# Mutating a minibinder against a Rhodococcus cold-shock protein

Our target was a cold-shock protein from Rhodococcus: MRIADRRNFLHHREMTSRGVVRFWKREDGWGAIDCVQTPGGCWVHFSEVEIDGFRALDPGQEVDFEWQKPTGAVEGFAFVATQVRPVQAD

The binder started out as this sequence: DAEVDEEMARLERLIAELRELGLTREVEFYTEKFEKLKAAWREVLAARRAVARGEGGARERLARLEREFVEKLVRHIGHVEYIKARVLANQ

Structure prediction before any mutation:
Amino acid sequence: MRIADRRNFLHHREMTSRGVVRFWKREDGWGAIDCVQTPGGCWVHFSEVEIDGFRALDPGQEVDFEWQKPTGAVEGFAFVATQVRPVQAD
Amino acid sequence: DAEVDEEMARLERLIAELRELGLTREVEFYTEKFEKLKAAWREVLAARRAVARGEGGARERLARLEREFVEKLVRHIGHVEYIKARVLANQ
């Protein structure tokens, strides 16, 4: 049950985009992600960064994420990123 | 100054709402920003006194400090409101 539940949730529930962090404002806790599916970029707040410890990203970092297109712009971005997960490159 | 006090109180209330929602990391972050905003406001007030004393360069410094303060305050409020709305929409 635990293994099957985990596998089902990962394969059935995720529609994930891959992007690259454009910039991150460490003092302000937000930045932007570039992705071909979201022309102009996505605004990302640290609250959406799924990292244990300090929630921050680095320019050039690859991330998996989801996104929404809110009615208005956020910091000039037409898209907002959610559930942002760093792509681990060991 | 009454407008600044009102907006600062609004941010403080928003942070308390994040606490009620259990968003501990966000509360820690914005509590620090709130303290920095209070310090930044004190710098604005000091610059106003320097302008009143006729100190050279004080008008330009005051204009910069006021602009930076307002931008940060407005941005923090807007971002915390976004977080609150997102969390409530997901409940």

Every structure and outcome here was computed, and none was confirmed by experiment.

## R25D/Y30F/R75Q/Y82L

Let's take these four mutations in order. Binder Arg25 hydrogen-bonded to the target's Gly53 backbone and lay against its Arg55, while Tyr30 hydrogen-bonded to target His45. Binder Arg75 touched target Trp30 and formed a salt bridge with target Glu75, and Tyr82 rested on target Trp43 and Val80.

The modelled interface deteriorated sharply. No reliable pose emerged, and we could not blame any single mutation.

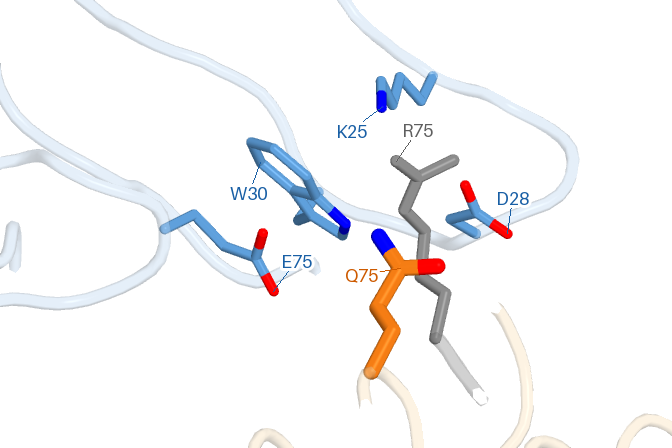
R75Q near target Lys25, Asp28, Trp30 and Glu75, with the old side chain gray, the new one orange and target residues blue. Throughout, dashed lines are the polar contacts of just the one model drawn; the text goes by what most predictions agree on, which may be fewer bonds.

## R25S/F29M/R75K/I83M

Here the same two binder arginines changed, along with Phe29, which lay against target Asp28, Gly29 and Phe46, and Ile83, which touched target His45.

This candidate was predicted to bind far worse, and its placement was uncertain. Losing the aromatic ring at 29 may have contributed, though that mutation was not isolated.

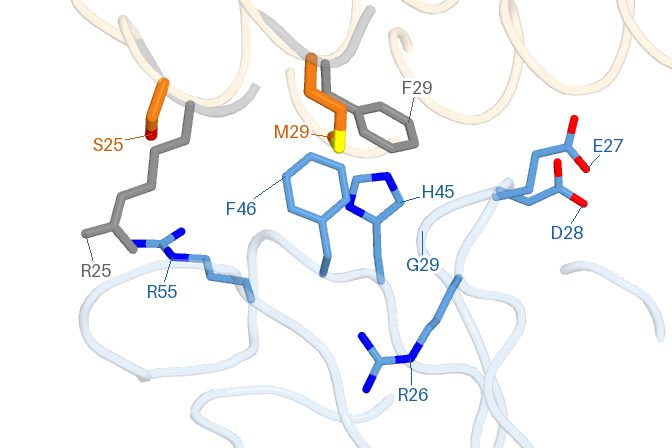
F29M and R25S laid onto the parent's pose, near target Asp28, Gly29, Phe46 and Arg55.

## Y30F/H79S

Binder Tyr30 had its hydrogen bond to target His45. Binder His79 nestled against the target's Trp30, Trp43 and Glu75, hydrogen-bonding to the glutamate.

The pair was predicted to be strongly deleterious, leaving no convincing complex. Phenylalanine lacks tyrosine's hydroxyl, and serine is too small to cover the tryptophans, so either loss could have mattered.

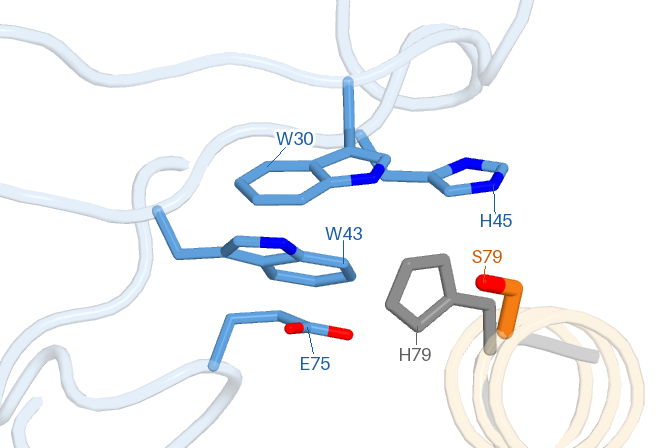
H79S laid onto the parent's pose, beside target Trp30, Trp43, His45 and Glu75.

## F29K

Now consider binder Phe29 alone, with its ring against target Asp28, Gly29 and Phe46.

With lysine there, the candidate ranked far worse and had no dependable pose. A flexible, charged chain was probably a poor substitute for a flat hydrophobic face, even with an aspartate nearby.

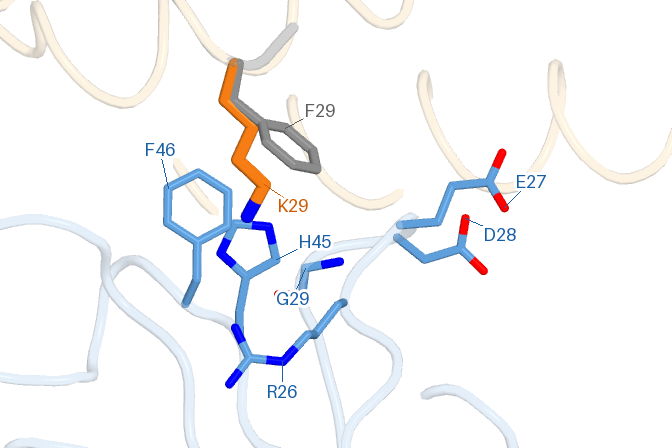
F29K laid onto the parent's pose, near target Glu27, Asp28, Gly29 and Phe46.

## E26R

This mutation reversed the charge of binder Glu26, which sat against target Phe46 and Ser47.

We got what was expected to be a much weaker binder, with no settled position on the target. One plausible reason was the added bulk and positive charge near target Arg55.

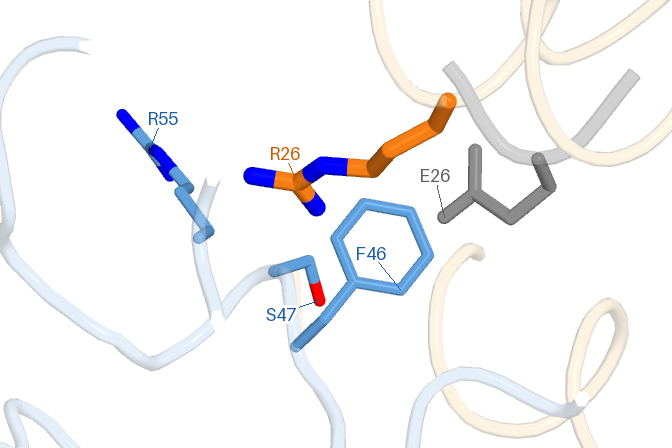
E26R with target Phe46, Ser47 and Arg55.

## R86L

Over on the third helix, binder Arg86 hydrogen-bonded to target Ser47 and formed a salt bridge with target Glu48.

Leucine was predicted to be neutral, and we kept the parent sequence. It only grazed target Glu48 and Gln68, while binder Tyr82 gained contact with target Val74. Apparently the arginine's polar bonds were dispensable here, or the new packing compensated.

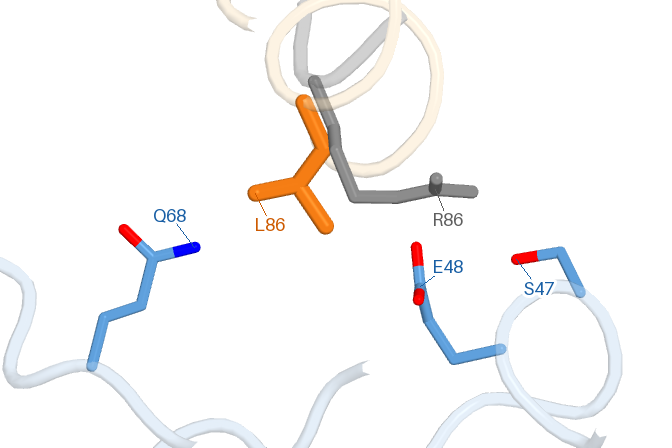
R86L with target Ser47, Glu48 and Gln68.

## E26D

Back at binder Glu26, against target Phe46 and Ser47, this mutation kept the charge and removed one methylene.

The candidate ranked far worse and could not be placed with confidence. So negative charge alone was not enough. Glutamate's reach probably mattered, and aspartate is also less comfortable in a helix.

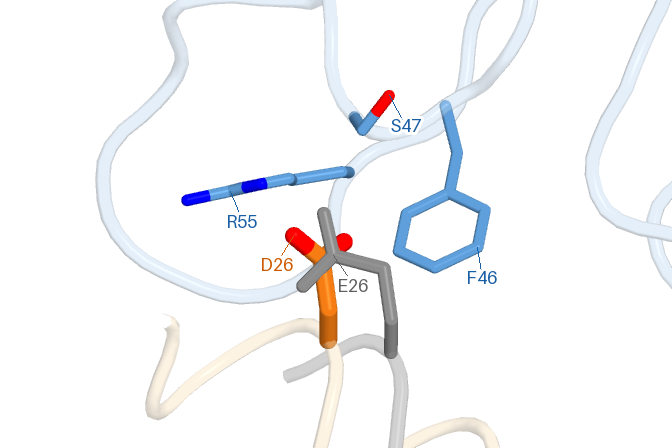
E26D with target Phe46, Ser47 and Arg55.

## R25E/R67E/G78N/K84V

Of these binder residues, only Arg25 steadily touched the target, bonding to the Gly53 backbone while sitting close to the like-charged Arg55.

The modelled interface improved, and this became the parent sequence. Glu25 gave up the backbone bond and formed a salt bridge with target Arg55, while binder Arg86 gained contact with target Thr82. Turning repulsion into attraction was the likeliest explanation. Still, the other three mutations could have helped without touching the target, and the earlier candidate containing R25D showed that an acid here guaranteed nothing.

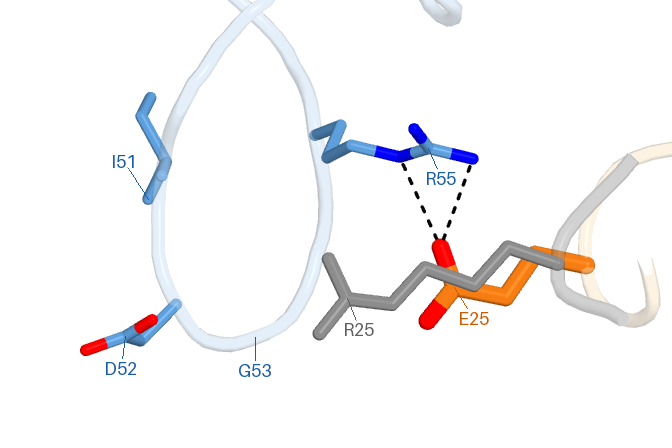
R25E with target Ile51, Asp52, Gly53 and Arg55.

## R75K

In the new parent sequence, binder Arg75 lay against target Glu75 and formed a salt bridge with it.

Lysine made no appreciable difference to predicted binding and was not carried forward. It preserved both the packing and the salt bridge, suggesting that either positive side chain could serve.

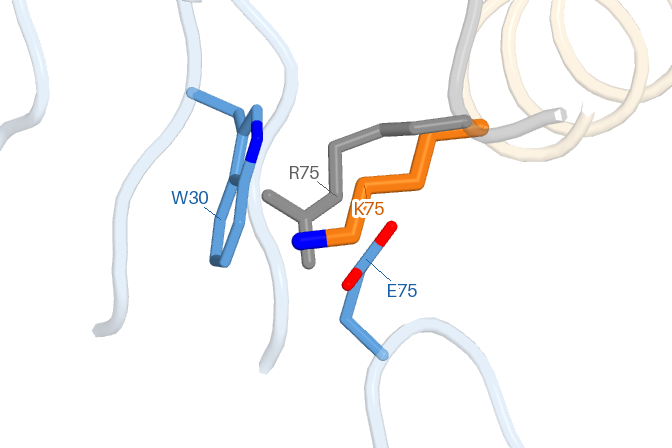
R75K with target Trp30 and Glu75.

## R86K

What about the same swap at binder Arg86, which now paired with target Glu48 and touched target Thr82?

This one was predicted to be deleterious. Lysine kept the salt bridge but lost Thr82, perhaps because it lacks arginine's broad tip. Together with the neutral leucine in the earlier parent, this suggested that charge alone did not decide this position.

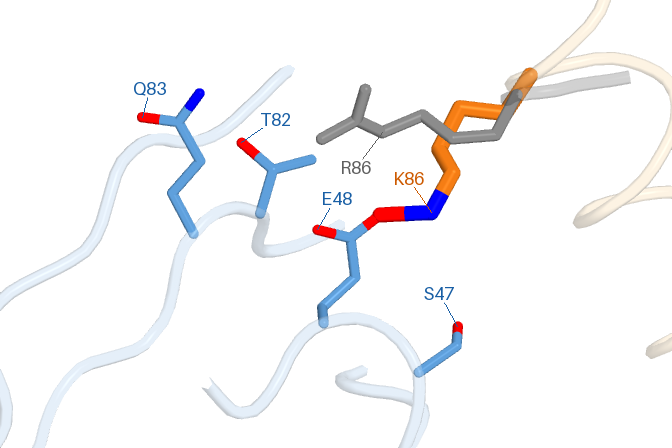
R86K with target Ser47, Glu48, Thr82 and Gln83.

## R75Y

Next, an aromatic ring replaced binder Arg75, the salt-bridge partner of target Glu75.

The candidate was predicted to bind worse. Tyrosine hydrogen-bonded to target Asp28 and lay against that residue, Trp30 and Glu75, but the salt bridge was gone. The wider contact apparently did not repay the lost charge pair, which lysine had preserved.

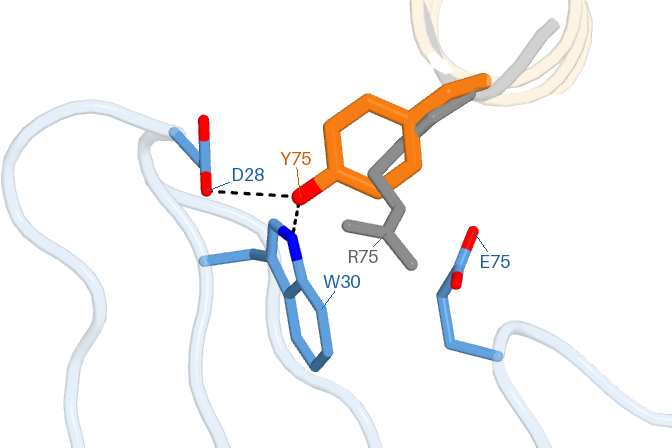
R75Y with target Asp28, Trp30 and Glu75.

## Y30H/I83S

Both of these binder residues leaned on target His45, with Tyr30 also hydrogen-bonding to it.

The modelled interface deteriorated badly, and no trustworthy pose remained. Two smaller, more polar side chains may have left the histidine poorly covered, although we could not separate their effects.

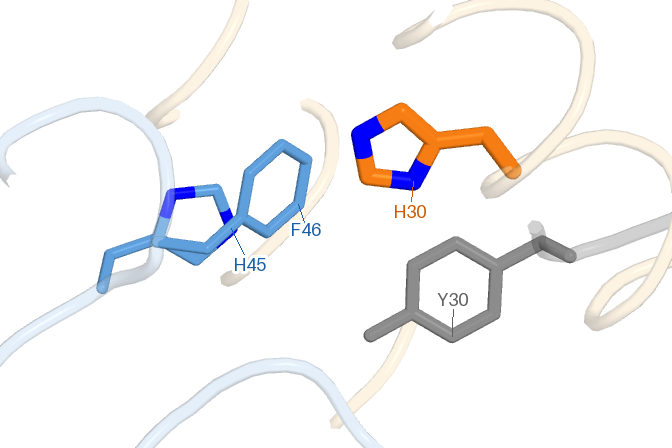
Y30H with target His45 and Phe46.

## Y30N/Y82H

This candidate replaced two binder tyrosines: Tyr30, at target His45, and Tyr82, at target Trp43 and Val80.

It ranked far below the parent sequence, without a credible binding arrangement. Both replacements could still form hydrogen bonds, so the missing ingredient may have been tyrosine's reach and packing surface.

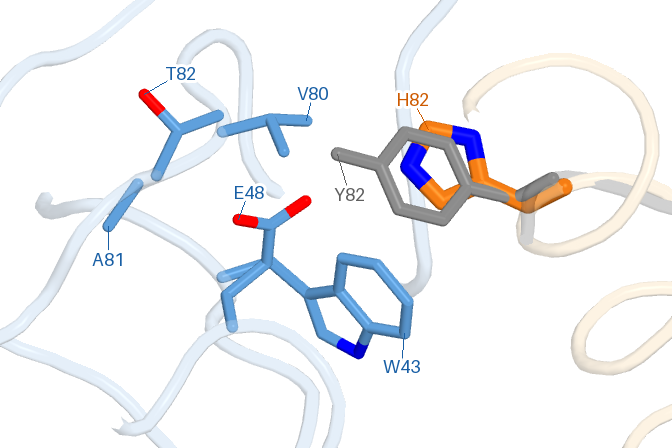
Y82H laid onto the parent's pose, near target Trp43, Glu48, Val80 and Thr82.

## E25L/F29I/K33N/R86S

Here binder Glu25 and Arg86 held salt bridges to target Arg55 and Glu48, respectively. Binder Phe29 touched target Asp28 and Phe46, and Lys33 hydrogen-bonded to the target's Glu27 backbone.

Together, the mutations were predicted to be severely deleterious, and the pose became unreliable. Removing charge pairs and an aromatic ring at once may have been too much, but no individual cause stood out.

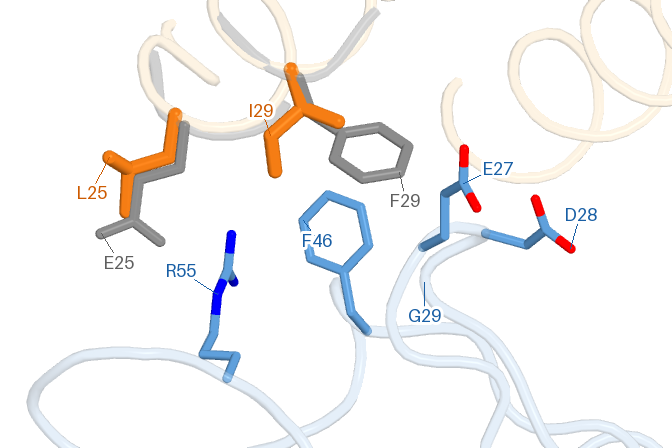
F29I and E25L laid onto the parent's pose, near target Asp28, Gly29, Phe46 and Arg55.

## K33Y/Y82W/I83S/R86Q

Binder Lys33 bonded to the target's Glu27 backbone. Along the binder's third helix, Tyr82 met target Trp43 and Val80, Ile83 met His45, and Arg86 met Glu48 and Thr82.

The result was expected to be a far weaker binder, again with no well-defined pose. Tryptophan might have crowded the site, or serine might have left a gap; the combination could not tell us.

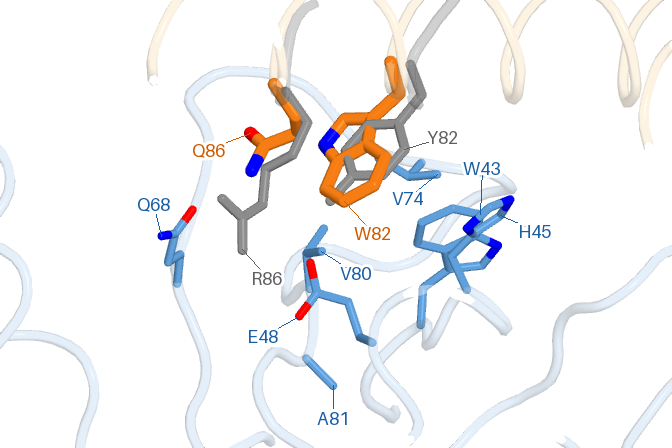
Y82W and R86Q near target Trp43, His45, Glu48 and Val80.

## I83V

This mutation trimmed one carbon from binder Ile83, which rested on target His45.

The change was predicted to be beneficial, and it entered the parent sequence. Valine kept His45 and also touched target Ser47. A smaller side chain that remained branched and hydrophobic may have let the helix sit more snugly.

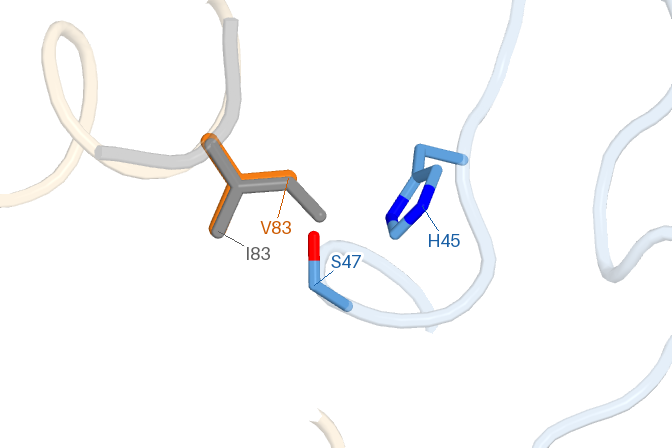
I83V with target His45 and Ser47.

## T24V/V87A

Neither binder Thr24 nor Val87 made steady contact with the target.

This candidate ranked better, and both mutations were kept. The new residues made no steady contact either, so contacts did not explain the gain. An effect on the binder's own helices was possible.

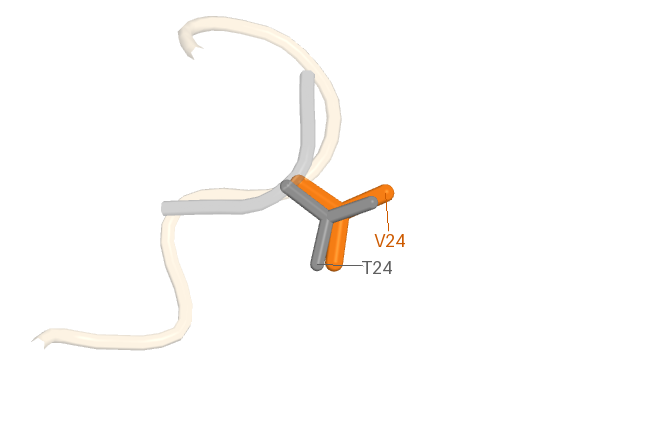
T24V, with no target residue close enough to be drawn.

## The resulting design

That last candidate was the best overall, carrying T24V/R25E/R67E/G78N/I83V/K84V/V87A: DAEVDEEMARLERLIAELRELGLVEEVEFYTEKFEKLKAAWREVLAARRAVARGEGGARERLARLEEEFVEKLVRHINHVEYVVARALANQ

It ranked far better than the start, and its interface was predicted with confidence.

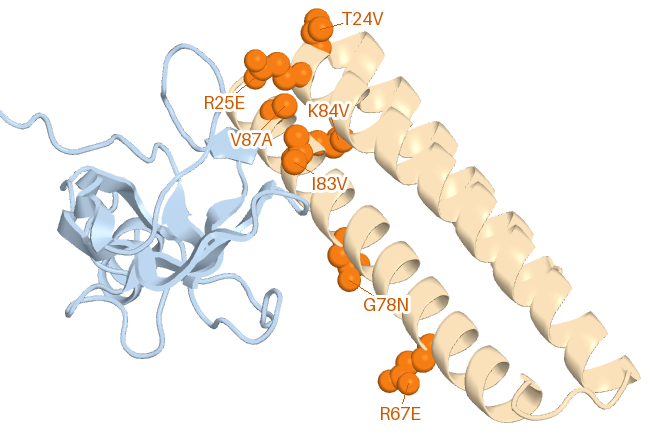
The final complex, with the target pale blue, the binder pale orange and side chains that differ from the start as orange spheres.

## What this target wants from a binder

At the centre, the predictions favored rings and compact hydrophobic packing. Binder Phe29 covered target Asp28, Gly29 and Phe46, and Tyr30 bonded to target His45. Binder His79 and Tyr82 met the target's Trp43 and His45, with His79 also reaching Trp30 and Tyr82 reaching Val80. Valine suited binder position 83 better than isoleucine. Support for Tyr30, His79 and Tyr82 was less direct, since they were only ever mutated in combinations.

Around that centre, the predictions favored complementary charges. In the final model, binder Glu25 and Glu26 both paired with target Arg55, while Lys33 and Lys36 engaged target Glu27 through its backbone and side chain, respectively. Arginine or lysine served at binder position 75, opposite target Glu75. At binder position 86, facing target Glu48 and Thr82, arginine outranked lysine, though leucine had been tolerated earlier.

And what should you avoid? The predictions argued against shortening Glu26 or reversing its charge, putting lysine in place of Phe29, or trading the positive charge at 75 for tyrosine. Every candidate that changed several contacting residues at once fared far worse, so the predictions favored small steps that left the central rings intact.